Interviewer: What surface of the target does the binder cover?

Designer: A mostly helical face of an HTH hxlR-type domain-containing protein from Pseudomonadota. The binder, a 70-residue minibinder, lays two helices across a nonpolar patch with charged edges. All structures and outcomes here are model predictions, untested by experiment.

Interviewer: The target sequence is: MKLGGRNIPSDTCRLVGDILGQIGNKWSILIMVLLSDQPWTFNALRREIGVITQKMLTSTLRGLERDGFVSRTILPGSVVRVEYQLTRLGREALQPMNALATFALSRKDAVLASRRAYDDA

The starting binder is: SRSRSEELYRFAMLLFQLAAAIREDVARRIAEAGGSETEDERRRDEEDLRVAAAFARIGLRLYRRWLARQ

Backbone model:
Amino acid sequence: MKLGGRNIPSDTCRLVGDILGQIGNKWSILIMVLLSDQPWTFNALRREIGVITQKMLTSTLRGLERDGFVSRTILPGSVVRVEYQLTRLGREALQPMNALATFALSRKDAVLASRRAYDDA
Amino acid sequence: SRSRSEELYRFAMLLFQLAAAIREDVARRIAEAGGSETEDERRRDEEDLRVAAAFARIGLRLYRRWLARQ
Repeated sequence: MKLGGRNIPSDTCRLVGDILGQIGNKWSILIMVLLSDQPWTFNALRREIGVITQKMLTSTLRGLERDGFVSRTILPGSVVRVEYQLTRLGREALQPMNALATFALSRKDAVLASRRAYDDA
Repeated sequence: SRSRSEELYRFAMLLFQLAAAIREDVARRIAEAGGSETEDERRRDEEDLRVAAAFARIGLRLYRRWLARQ
């Protein structure tokens, strides 16, 4: 139900937050890194990662595709073959993703110490 | 190109470091439990080690691709 047409200024902040959450996910990072190297079929990705469930791989790829970081291609030939690949937008995201992940890893002990101090207070 | 080559190396290093950090955290949790881990804790640790192994394996793949481009 719509109680009126309105643009809420915080919609942009919510969208930016959603995008950051999508590409900050550990499965998104791993999948996009693999796709930066070559295209992959679904089953090849699942085998290469190994620990990801089919449900999680499906939902992560769907989210990345919906946001335009990953695309699917049905390859021509006598047997239907679907490959996933990184888009230009997805490739543009790789450097900032690496930078954030590297920062988080390098500072994780400081964050954990801060959490312990907060929780013990 | 050189930009893409640097990308492979940086992600390989990131994944190696993540795998090492996970293994260190698991070892610490096991030591703190002193042989008294619950079944849920043991299952969580085993899953974390599988994730660490996957990160290391994929990191090595990227590192080998980087080496091939040198």

Each round makes swaps in the incumbent, the best binder so far. What comes of Q to R at position 17 and R to K at position 65?

Designer: Predicted affinity rises, and both swaps carry forward. On the first helix, R17 brushes target L105 as glutamine did, and also T102. On the second, K65 keeps arginine's salt bridge to target D37 and adds a hydrogen bond to Q38. That bond may help, but the swaps can't be judged separately.

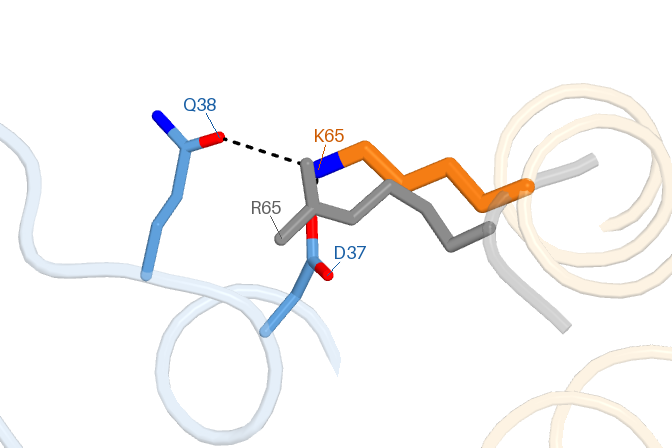
R to K at position 65 beside target D37 and Q38, with the old side chain gray, the new orange and target residues blue. The close-ups each come from a single predicted structure, whose polar contacts are dashed; the text counts only contacts that most of the models share.

Interviewer: What about F to I at position 16 and E to Y at position 47?

Designer: The pair is predicted to be harmless, without gain, so the incumbent stays. Neither residue at 16 holds a contact. On the second helix, Y47 rests against target V51, which glutamate didn't, but binder F11 loses target M97.

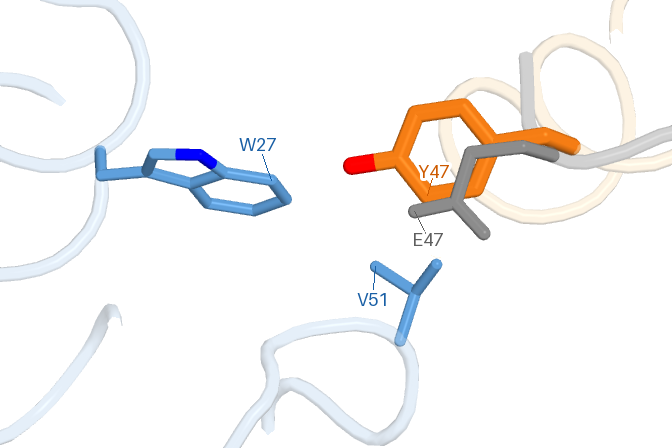
E to Y at position 47, with target W27 and V51.

Interviewer: And E to V at position 47, with R to T at position 61?

Designer: They rank about level and aren't kept. V47 only grazes target V51. Short threonine gives up R61's hydrogen bond to target Q38, its packing on W40 and its salt bridge to E48. Binder R57 picks up a bridge to E48, which may compensate.

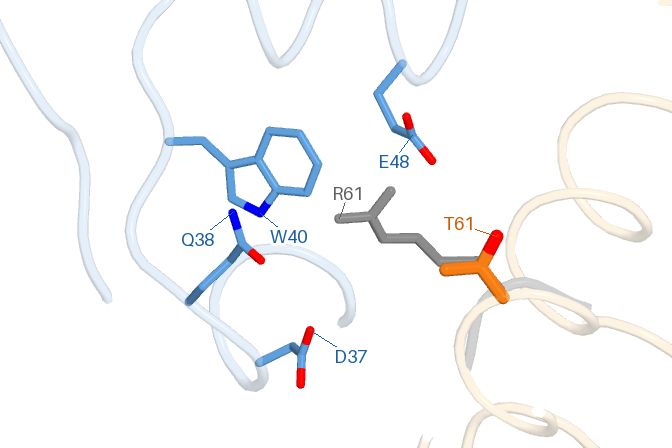
R to T at position 61, with target D37, Q38, W40 and E48.

Interviewer: How do E to P at position 7 and A to G at position 21 fare?

Designer: They are expected to reduce affinity and are dropped. Proline loses E7's salt bridge to target R91, and glycine loses alanine's light touch on target L105. Both residues also tend to destabilize helices, so the first helix itself may suffer.

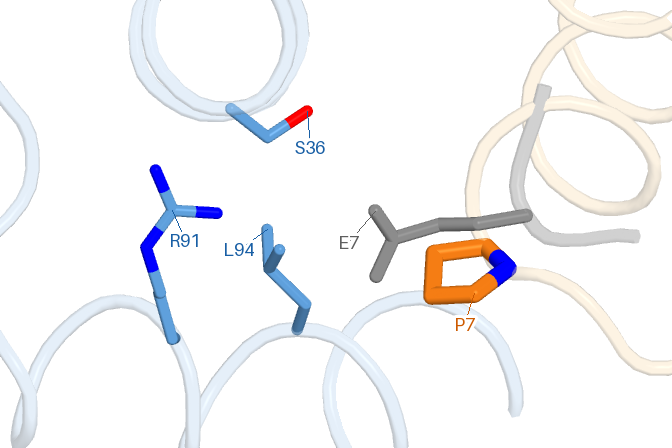
E to P at position 7, with target S36, R91 and L94.

Interviewer: Suppose we take E to L at position 7, F to L at 11, V to K at 51 and A to I at 54?

Designer: Predicted affinity falls steeply, so the incumbent stands. L7 trades the bridge to target R91 for packing on Q95. L11 keeps target V33 and N98 but loses L94 and M97. Binder V51 had nestled against target K26, W27 and V51; lysine instead puts a positive charge near K26. I54 packs more fully on target I49 and V51. The lost bridge and the repulsion are plausible causes, though neither is isolated.

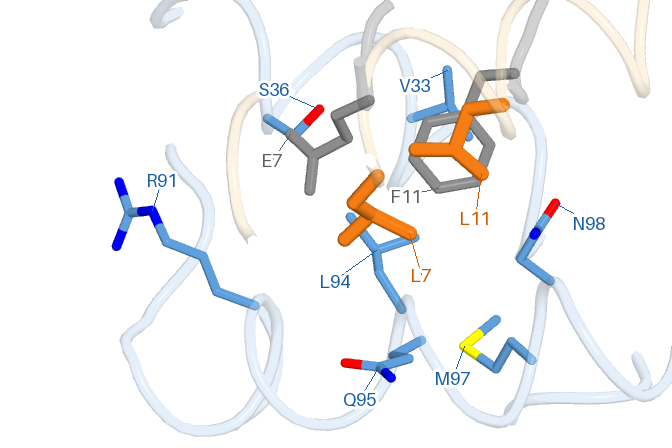
F to L at position 11 and E to L at position 7, with target V33, S36, R91, L94, Q95, M97 and N98.

Interviewer: What happens with E to Q at position 24 and R to K at position 50?

Designer: They are predicted to be tolerated, with no advantage, and aren't adopted. Neutral Q24 loses glutamate's salt bridge to target K108, while K50 leans on target V51 more than arginine did. Either the bridge matters little or the changes offset each other.

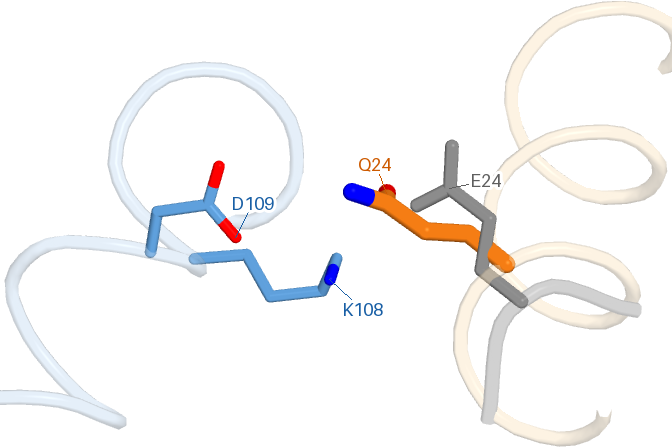
E to Q at position 24, with target K108 and D109.

Interviewer: Take E to K at position 7, L to N at 18, R to Y at 50 and V to H at 51.

Designer: That set is predicted to be very damaging and is discarded. No reliable pose emerges, so I can only reason from the old contacts. Lysine would face positive target R91. Asparagine replaces a leucine that lay against target L105, and histidine a valine against target K26, W27 and V51, making both sites more polar. Position 50 had only skimmed target V51.

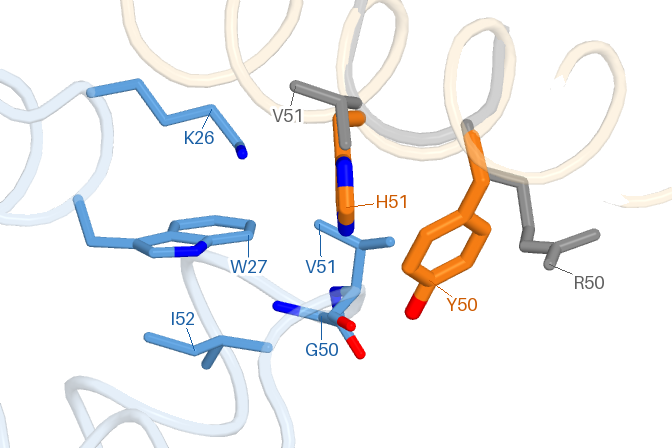
V to H at position 51 and R to Y at position 50, laid onto the earlier design's pose, with target K26, W27, G50, V51 and I52.

Interviewer: What of L to I at position 8 and F to A at position 55?

Designer: The variant ranks worse and is set aside. Position 8 loses only a faint touch on target D37. F55 covered target K26 and L30, whereas alanine hardly reaches L30, probably leaving nonpolar surface unfilled. Binder E7 also loses its bridge to target R91, though binder E47 gains one to K26.

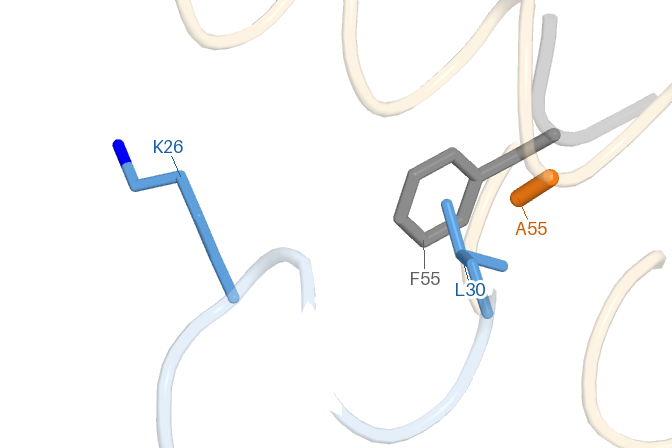
F to A at position 55, with target K26 and L30.

Interviewer: And F to L at position 11, together with E to Y at position 47?

Designer: This is predicted to be helpful and becomes the incumbent. L11 holds target V33 and N98 while releasing L94 and M97, and Y47 adds packing on target V51. Tyrosine brought no gain alongside I16, so leucine or the combination may matter. The contacts don't explain why a smaller residue would suit position 11.

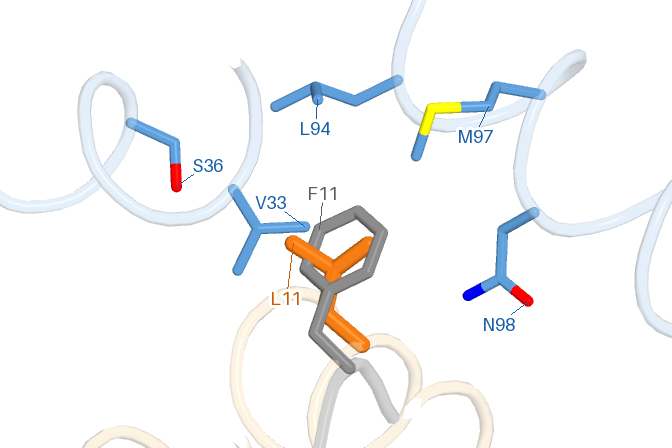
F to L at position 11, with target V33, S36, L94, M97 and N98.

Interviewer: How about R to L at position 57 and K to H at position 65?

Designer: Predicted affinity holds steady, and so does the incumbent. Leucine can't make R57's hydrogen bonds to the backbone of target E48 and I49. H65 still lies against target D37, with a hydrogen bond replacing the salt bridge. These polar contacts seem to allow some latitude.

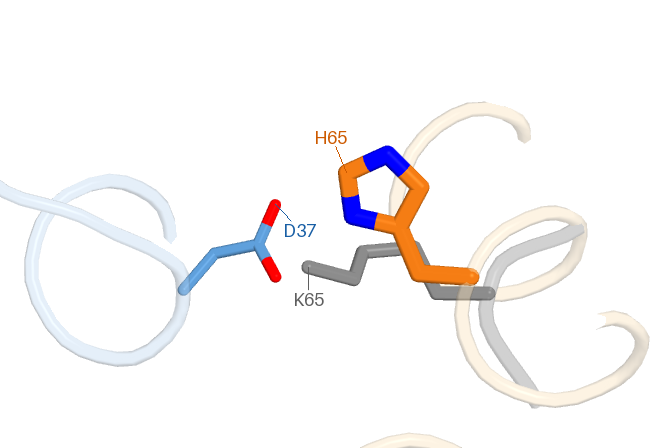
K to H at position 65, with target D37.

Interviewer: What do A to S at position 21 and R to W at position 50 do?

Designer: They rank much the same and aren't retained. Serine turns alanine's glancing contact with target K108 into a hydrogen bond. Tryptophan covers target G50 as well as V51, which arginine already touched. Extra contact at these edges apparently earns little.

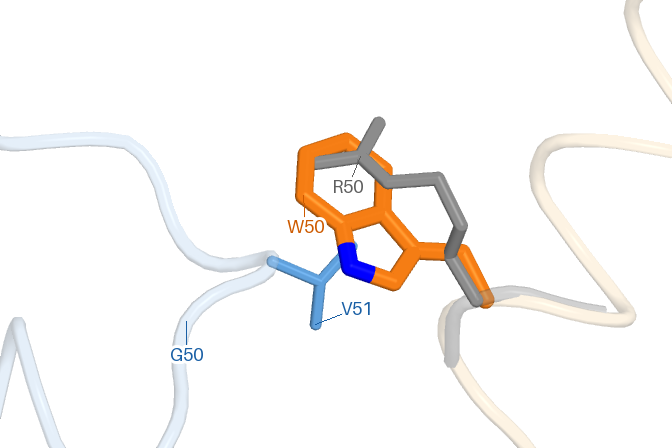
R to W at position 50, with target G50 and V51.

Interviewer: And I to V at position 30, with D to N at position 45?

Designer: The pair is expected to leave affinity unchanged, and the incumbent remains. These are conservative swaps at positions with no lasting target contact before or after.

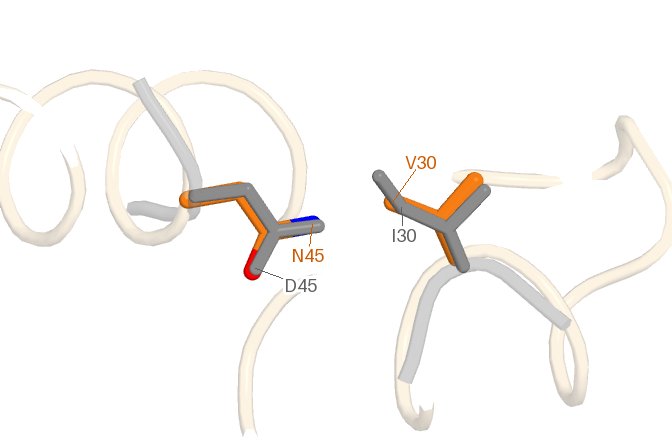
I to V at position 30 and D to N at position 45, with no target residue near enough to draw.

Interviewer: Consider E to P at position 7, L to I at 18, A to R at 21 and V to P at 51.

Designer: Together they are predicted to be severely harmful, and none is kept. P7 loses the bridge to target R91, while I18 still meets L105. R21 bridges to target D109 but presses against like-charged K108. P51 gives up target K26 and scarcely reaches target V51, and binder Y47 and F55 lose packing too. A proline in each helix may distort the binding face.

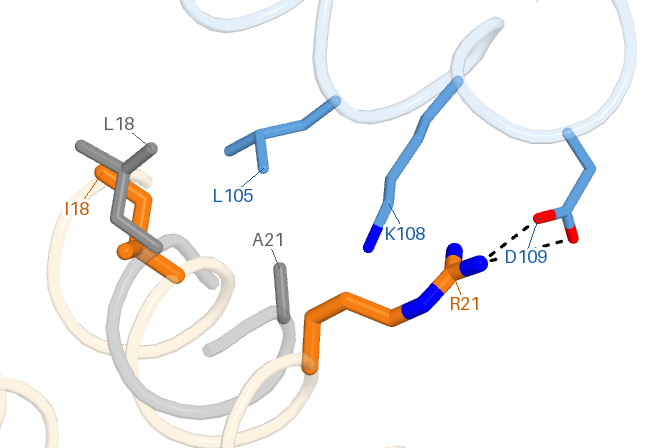
A to R at position 21 and L to I at position 18, with target L105, K108 and D109.

Interviewer: What about R to S at position 2 and E to D at position 24?

Designer: They are predicted to be neutral and aren't carried forward. Position 2 has no stable contact either way. In this incumbent E24 only brushes target K108, so the shorter aspartate has little to lose.

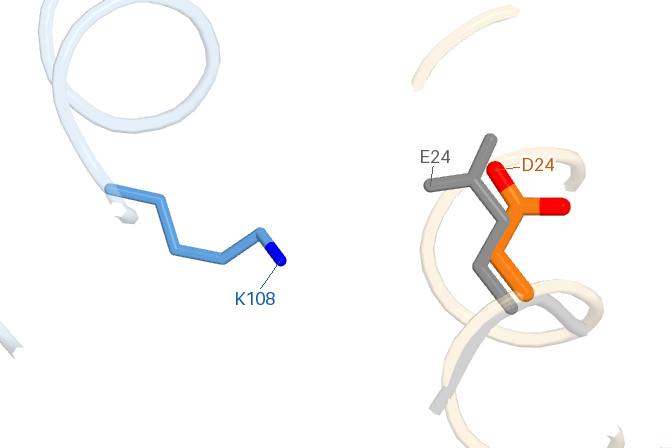
E to D at position 24, with target K108.

Interviewer: And L to M at position 18, with I to L at position 58?

Designer: Predicted affinity falls, so the incumbent holds. M18 leaves target L105 for K26 and I29. L58 keeps isoleucine's contacts with target L30, L34 and I49 and adds E48. Both swaps preserve nonpolar character, so shape may be the issue, though either could be responsible.

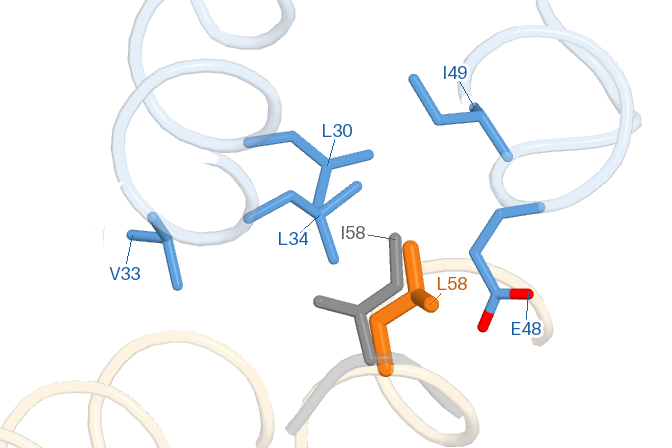
I to L at position 58, with target L30, V33, L34, E48 and I49.

Interviewer: How about S to E at position 3, F to I at 16, I to M at 22 and S to G at 36?

Designer: They are expected to enhance affinity, and all carry forward. None of these positions, three in the first helix and 36 in the loop, has a persistent target contact before or after. Elsewhere, binder R4 gains packing on target R91, binder V51 on W27 and binder I58 on E48, while binder L62 loses V33. The effect may be indirect, through how the helices settle.

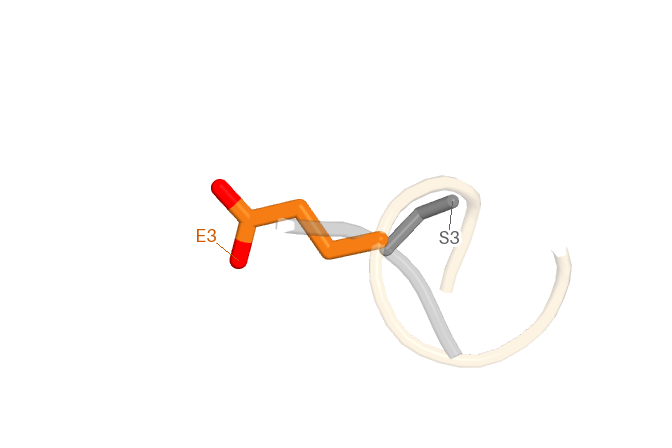
S to E at position 3, with no target residue near enough to draw.

Interviewer: Which design is best overall?

Designer: That last one, which ranks far better than the start and has a confidently predicted interface. It carries E3, L11, I16, R17, M22, G36, Y47 and K65.

Its sequence is: SRERSEELYRLAMLLIRLAAAMREDVARRIAEAGGGETEDERRRDEYDLRVAAAFARIGLRLYRKWLARQ

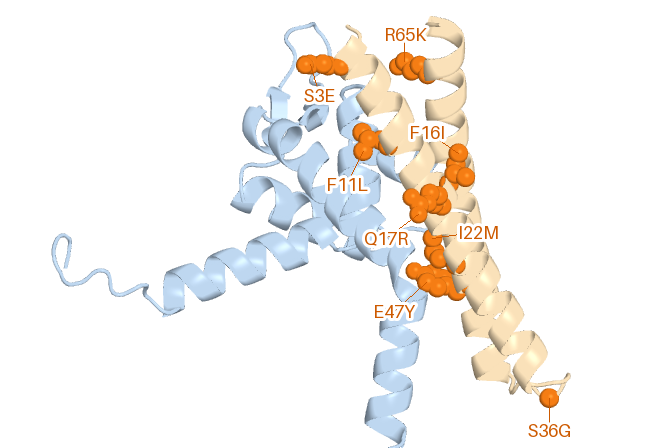
The final complex, with the target pale blue, the binder pale orange and side chains that differ from the start as orange spheres.

Interviewer: So what does this target want from a binder?

Designer: The predictions favor a well-fitted nonpolar center. Binder L11, L14, L15 and L18 cover target L30, V33, N98, A101 and L105. Binder V51, F55 and I58 supply a small branched side chain, an aromatic ring and a larger branched side chain against target K26, W27, L30, L34, I49 and V51, with binder Y47 alongside.

Around that, they favor an acid at binder position 7 facing target R91, and a hydrogen-bond donor at 65 for D37. Binder R57 and R61 pair with target E48, though each was replaced without net loss. Positions 24 and 50 look permissive too.

They disfavor proline or glycine in the helices, positive charge facing target K26 or R91, and shrinking binder F55. Every variant altering binder E7, L18 or V51 ranks worse, but always with other swaps present, so preserving those three is an inference from the pattern.